The target is a DUF3764 domain-containing protein from Synechococcales. Its binding site combines helical surfaces with neighbouring strand and loop residues, including the N-terminus.

Target sequence: MLLTEVVTLSISNNWDEWVQIFDSKETSELHDRYAMQVLFRGVSPKDPKQVVVIIQAPEGATEQFLRDNREYVESNGAVMDSVNTSIWIG

Starting binder, a 118-residue nanobody: QVQLVESGGGMVQPGGSLRLSCAASGFDLSISYNSWVRRAPGKGPEWVSTISPDGDRTNYADSVKGRFTISRDNAKNTLYLQMNSLKPEDTALYYCAAFFRRDLVSHWGQGTQVTVSS

The two are predicted to dock like this:
Amino acid sequence: MLLTEVVTLSISNNWDEWVQIFDSKETSELHDRYAMQVLFRGVSPKDPKQVVVIIQAPEGATEQFLRDNREYVESNGAVMDSVNTSIWIG
Amino acid sequence: QVQLVESGGGMVQPGGSLRLSCAASGFDLSISYNSWVRRAPGKGPEWVSTISPDGDRTNYADSVKGRFTISRDNAKNTLYLQMNSLKPEDTALYYCAAFFRRDLVSHWGQGTQVTVSS
Repeated sequence: MLLTEVVTLSISNNWDEWVQIFDSKETSELHDRYAMQVLFRGVSPKDPKQVVVIIQAPEGATEQFLRDNREYVESNGAVMDSVNTSIWIG
Repeated sequence: QVQLVESGGGMVQPGGSLRLSCAASGFDLSISYNSWVRRAPGKGPEWVSTISPDGDRTNYADSVKGRFTISRDNAKNTLYLQMNSLKPEDTALYYCAAFFRRDLVSHWGQGTQVTVSS
């Protein structure tokens, strides 16, 4: 029983740099520690600094991941005050 | 055939302790990330804790950090949640779950009820 979260954010680097780290084994293992499963990641064709991530996770897991790993995600270019999350159930 | 069965729930006064168990059959818990998730009355499922396949990494929600401890006994294929200093806000149905990296398939138990009240 998982929530689906649609997360949009701005990045300070570029898509190629951001997605390389986002897809890395290190990042995937961090997501696993919080029961987070990435369904999709993408970049806006109209704004190359805008990315979207779609995640399935229990409530609170993504928030705790971001609190515990803030420096890591910021070092990968995430502009944290740009993060917008909408929550969906199927 | 995969099965997860939780047990150890019950009624306890604030400040008390309980130890939850989750017995797995049909697969080894140690090949997956194992989590506890709870659902309070009228609320959605809230993540509590996760233990890694090798057992070296554990992570907790801030609301339980320092009070709850996740562990696993691989010989018994059983996941545990030691819950200390229980509060009324910990009242919930507690589920164990197994998540496989890159799989969208998860296995869940039926849950065990924990009630904290005077």

All structures and binding outcomes here are computed predictions, not measurements. Numbering is sequential along each chain rather than by an antibody scheme.

The nanobody's CDR loops initially gather around target residues Asp32 to Gln37, while its framework meets Met1, Leu2 and the stretch from Pro58 to Asp68. Each variant is made from the best design so far, called the parent sequence, and replaces it only if it ranks higher.

## Arginine at 35

What happens on changing the binder's Ser35 to Arg, where CDR1 just grazes the target's Ala35? Computed binding drops sharply. No reliable pose emerges, perhaps because there is too little room for a long, charged side chain.

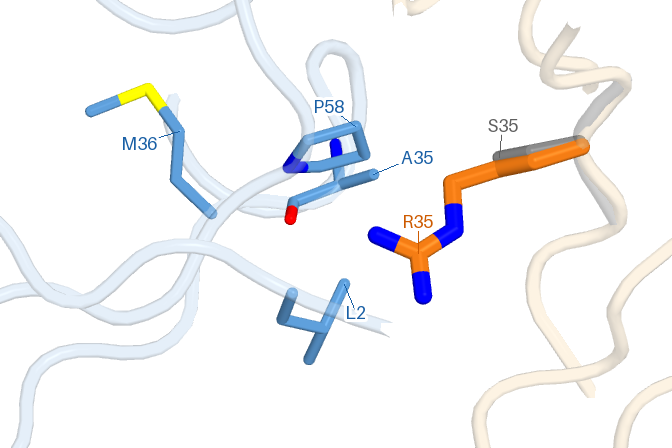
Ser35 to Arg, laid onto the parent's pose, with the old side chain gray, the new one orange, and target Leu2, Ala35, Met36 and Pro58 blue. In every panel, a dashed line is a polar contact in that particular model; a bond that most other predictions lack is treated as absent in the text.

## Asparagine at 57

In CDR2, Arg57 lies against the target's Arg33, so what does Arg57 to Asn do? The variant comes out ahead in the prediction and becomes the parent sequence. Asn57 still touches Arg33, although the binder's Asn59 no longer does. Relief of repulsion between two positive charges probably explains the gain.

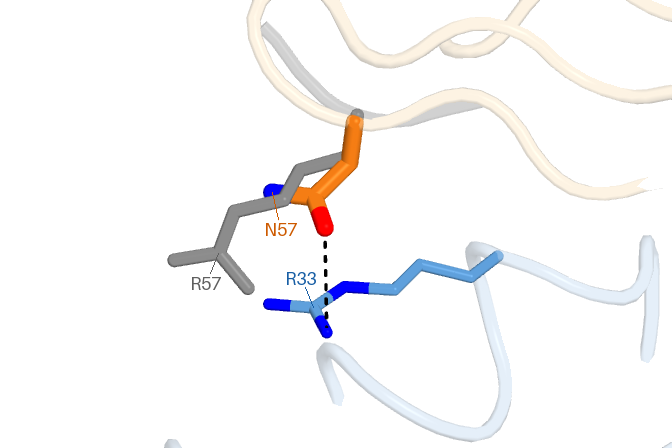
Arg57 to Asn beside target Arg33.

## Phenylalanine at 106

How about Ser106 to Phe, at a CDR3 position with no lasting target contact? It ranks far lower. The binder has no dependable placement, and the contacts do not explain why.

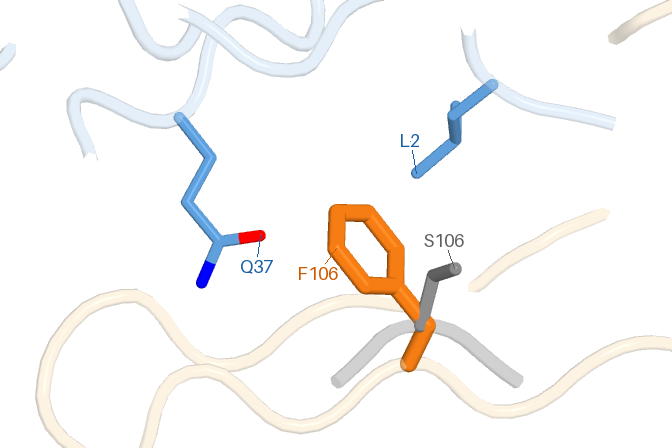
Ser106 to Phe near target Leu2 and Gln37.

## Serine at 33

CDR1's Tyr33 rests on the target's Asp32 and Arg33. What follows from Tyr33 to Ser? The modelled interaction gets much weaker, with no convincing pose. Serine keeps a hydroxyl but likely cannot replace the ring's broad packing surface.

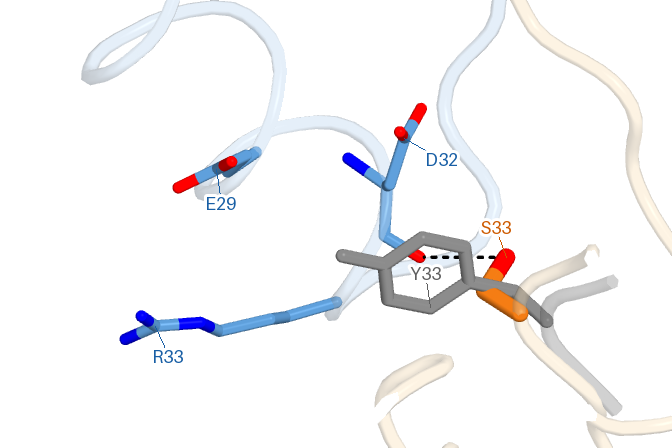
Tyr33 to Ser with target Glu29, Asp32 and Arg33.

## Tryptophan at 59

CDR2's Asn59 touches and hydrogen-bonds to the target's Tyr34. How does Asn59 to Trp fare? It is a far poorer predicted binder and finds no clear position. The bulky indole may both crowd Tyr34 and forfeit that bond.

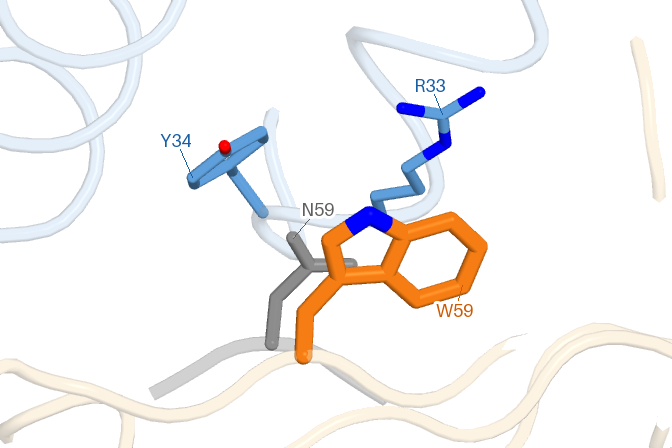
Asn59 to Trp beside target Arg33 and Tyr34.

## Tyrosine at 50

What about Thr50 to Tyr, where CDR2 presses against the target's Arg33? The variant falls far behind in the prediction, and its placement becomes uncertain. An aromatic ring probably overfills a space suited to threonine.

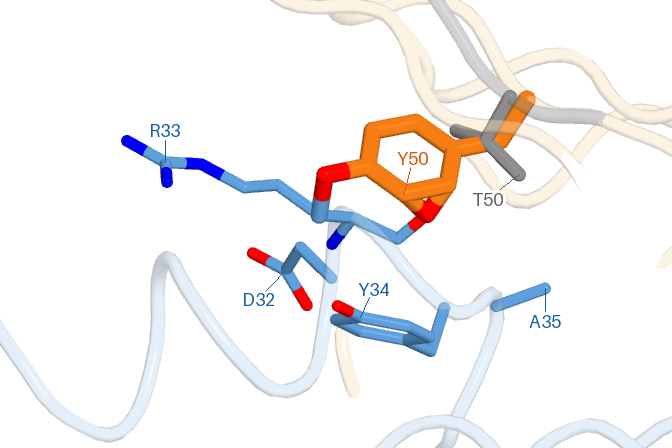
Thr50 to Tyr with target Asp32 through Ala35.

## Positions 57, 101 and 106

The binder's Asn57 touches target Arg33, Arg101 forms a salt bridge with target Asp32, and Ser106 has no regular partner. What if Asn57 to Glu, Arg101 to Asn and Ser106 to Asn come together? Computed binding goes down.

Glu57 forms a salt bridge with Arg33, which Asn59 also touches again. Asn106 brushes target Leu2, but Asn101 loses hold of the target. Losing the Asp32 bridge may contribute, though this variant cannot separate the three effects.

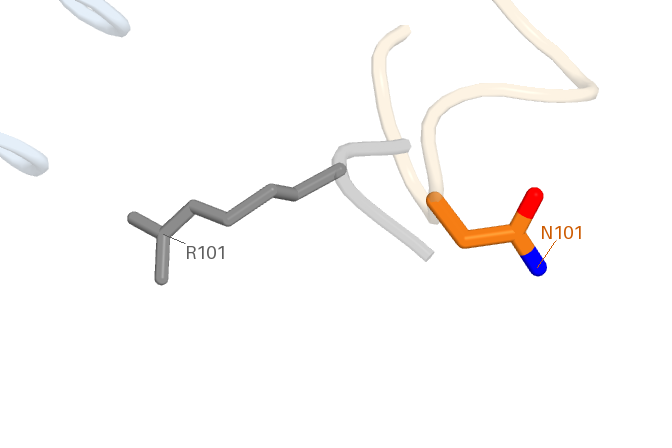
Arg101 to Asn, with the old binder laid onto the new pose and no target residue near enough to draw.

## Lysine at 104

CDR3's Leu104 only skims the target's Gln37 and Val38. What does Leu104 to Lys bring? The modelled interaction gets stronger, and the substitution joins Asn57 in the parent sequence. Lys104 hydrogen-bonds to the backbone of Val38, an option leucine's side chain lacks and the likely source of the gain.

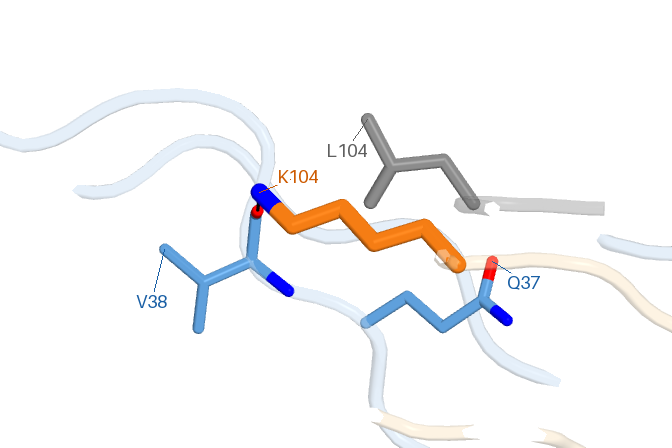
Leu104 to Lys beside target Gln37 and Val38.

## Isoleucine at 101

CDR3's Arg101 now forms salt bridges with both Glu29 and Asp32 on the target. Where does Arg101 to Ile rank? Far lower, and without a trustworthy pose. A hydrocarbon side chain cannot pair with either carboxylate, so it presumably suits this acidic patch poorly.

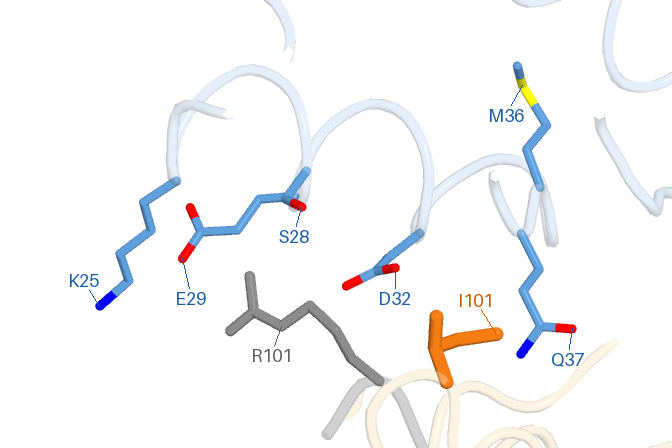
Arg101 to Ile among target residues including Ser28, Glu29 and Asp32.

## Tryptophan at 59, with Lys104

The binder's Asn59 still hydrogen-bonds to target Tyr34. How does Asn59 to Trp behave with Lys104 present? Computed binding again falls steeply, and no settled pose appears. That suggests a local problem of fit which the CDR3 change does not offset.

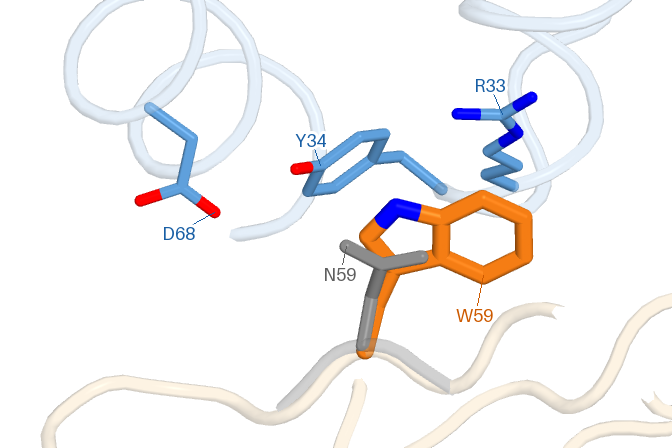
Asn59 to Trp, laid onto the parent's pose, with target Arg33, Tyr34 and Asp68.

## Positions 50, 57 and 59

In CDR2, Thr50 hydrogen-bonds to the backbone of target Arg33, Asn57 leans on that arginine, and Asn59 bonds to target Tyr34. What comes of combining Thr50 to Ala, Asn57 to Asp and Asn59 to Met? The result is a much poorer predicted binder that cannot be placed reliably. Removing two hydrogen-bonding side chains is a plausible cause, but no single substitution can be blamed.

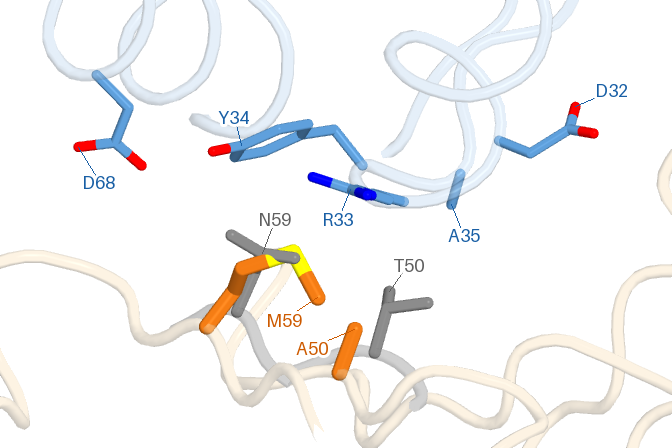
Asn59 to Met and Thr50 to Ala with target Asp32 through Ala35 and Asp68.

## Glutamate at 57

What does Asn57 to Glu do alone, where the binder rests on target Arg33? The modelled interaction gets far weaker. Yet Glu57 keeps the packing and adds a salt bridge to Arg33, so the contacts leave this result unexplained. Pairing opposite charges does not guarantee a predicted gain.

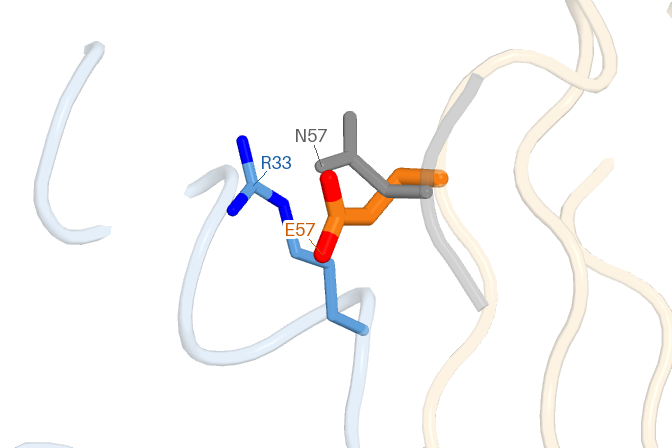
Asn57 to Glu beside target Arg33.

## Isoleucine at 59

How does Asn59 to Ile compare, replacing the binder's hydrogen-bond partner for target Tyr34? It comes out far behind in the prediction. Ile59 lies against Arg33 and Tyr34 but makes no hydrogen bond, suggesting that packing alone cannot stand in for the small polar amide.

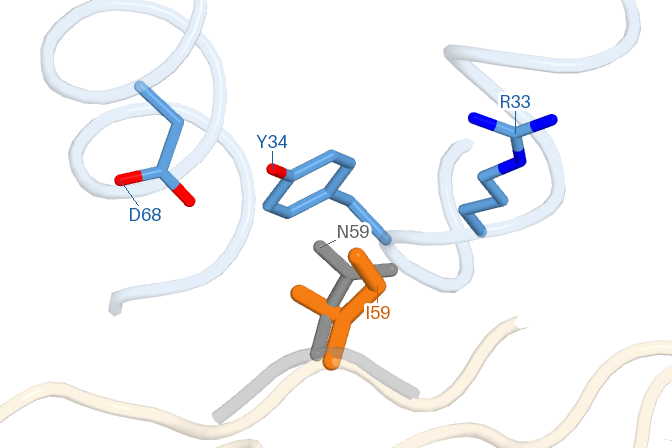
Asn59 to Ile with target Arg33, Tyr34 and Asp68.

## Positions 57, 105 and 106

The binder's Asn57 touches target Arg33, Val105 grazes target Gln37, and Ser106 remains unengaged. What happens with Asn57 to Gln, Val105 to Thr and Ser106 to Phe? Computed binding goes up, and all three enter the parent sequence.

Gln57 adds a hydrogen bond to Arg33, Thr105 has no lasting contact, and Phe106 settles against target Leu2, Ala35 and Gln37. The binder's Phe99 shifts from Leu2 and Ala35 to Asp32, Pro45 reaches target Leu3, and Arg101 bonds to target Ser28, while Lys104 loses its bond to Val38.

The new bonds and aromatic packing may all help, but the credit belongs to the set. Phe106 alone ranked far lower in an earlier parent, so its effect appears to depend on the surrounding sequence.

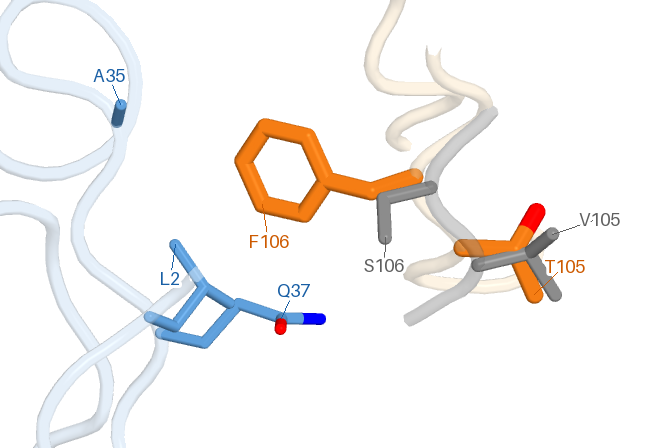
Ser106 to Phe and Val105 to Thr with target Leu2, Ala35 and Gln37.

## Valine at 35

The binder's Ser35 still makes only glancing contact with target Ala35. What about Ser35 to Val? This variant ranks lower. Val35 rests more fully on Ala35, but Pro45 loses target Leu3, hinting that extra bulk here nudges the binder out of position.

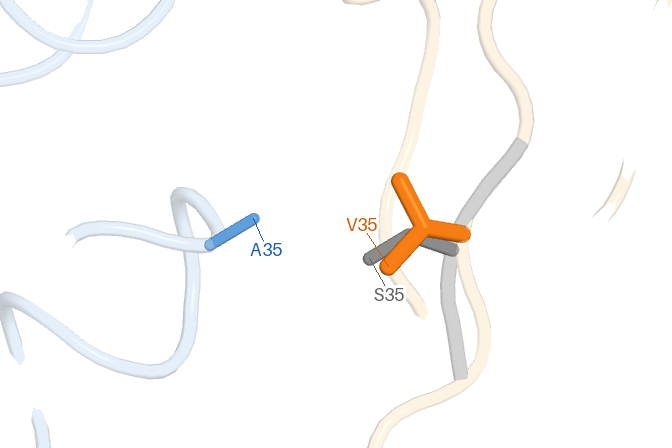
Ser35 to Val beside target Ala35.

## Positions 57, 101 and 104

The binder's Gln57 bonds to target Arg33, Arg101 engages Ser28 and Asp32, and the Lys104 backbone bonds to Gln37. What is the effect of Gln57 to Glu, Arg101 to Ser and Lys104 to Gly together? The modelled interaction weakens greatly.

Glu57 forms a salt bridge with Arg33, Ser101 hydrogen-bonds to Ser28 and Asp32, and Gly104 disengages. The binder's Arg102 meets target Lys25 and Ser28, Phe99 replaces Phe106 on Ala35, and Pro45 loses Leu3. Glu57 was costly alone and may be again, alongside the lost Asp32 bridge and glycine's added flexibility.

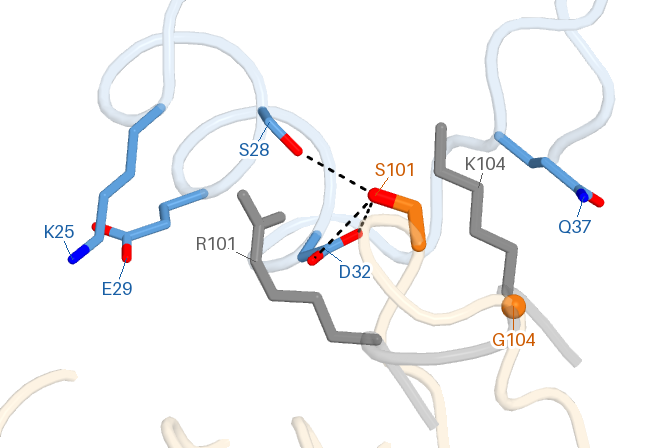
Arg101 to Ser and Lys104 to Gly with target Lys25, Ser28, Glu29, Asp32 and Gln37.

## What the predictions favor

The best design carries Arg57 to Gln, Leu104 to Lys, Val105 to Thr and Ser106 to Phe. It is a far better predicted binder than the start, with a confidently modelled interface.

Final sequence: QVQLVESGGGMVQPGGSLRLSCAASGFDLSISYNSWVRRAPGKGPEWVSTISPDGDQTNYADSVKGRFTISRDNAKNTLYLQMNSLKPEDTALYYCAAFFRRDKTFHWGQGTQVTVSS

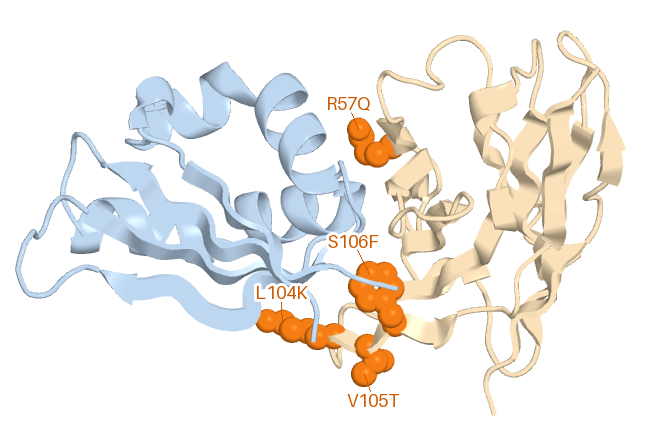
The final complex, with the target pale blue, the binder pale orange and the changed side chains as orange spheres.

Much of the interface rests on framework residues that are never varied. Val37, Pro45, Trp47, Tyr95 and Trp108 provide hydrophobic packing around the target's N-terminus, Tyr34 and Pro58, while Asp62 and Lys65 pair with target Arg67 and Asp68.

Around the target's Asp32 to Tyr34, the predictions favor aromatic Tyr33, compact Thr50, hydrogen-bonding Asn59, positive Arg101 and a neutral amide at binder position 57. Near target Gln37 they favor Lys104, with Phe99 supplying aromatic packing, and Phe106 succeeds only in the company of Gln57, Lys104 and Thr105.

They argue against enlarging the binder's Ser35 or Thr50, shrinking Tyr33, placing either charge at 57, making 59 hydrophobic, or removing the positive charge at 101.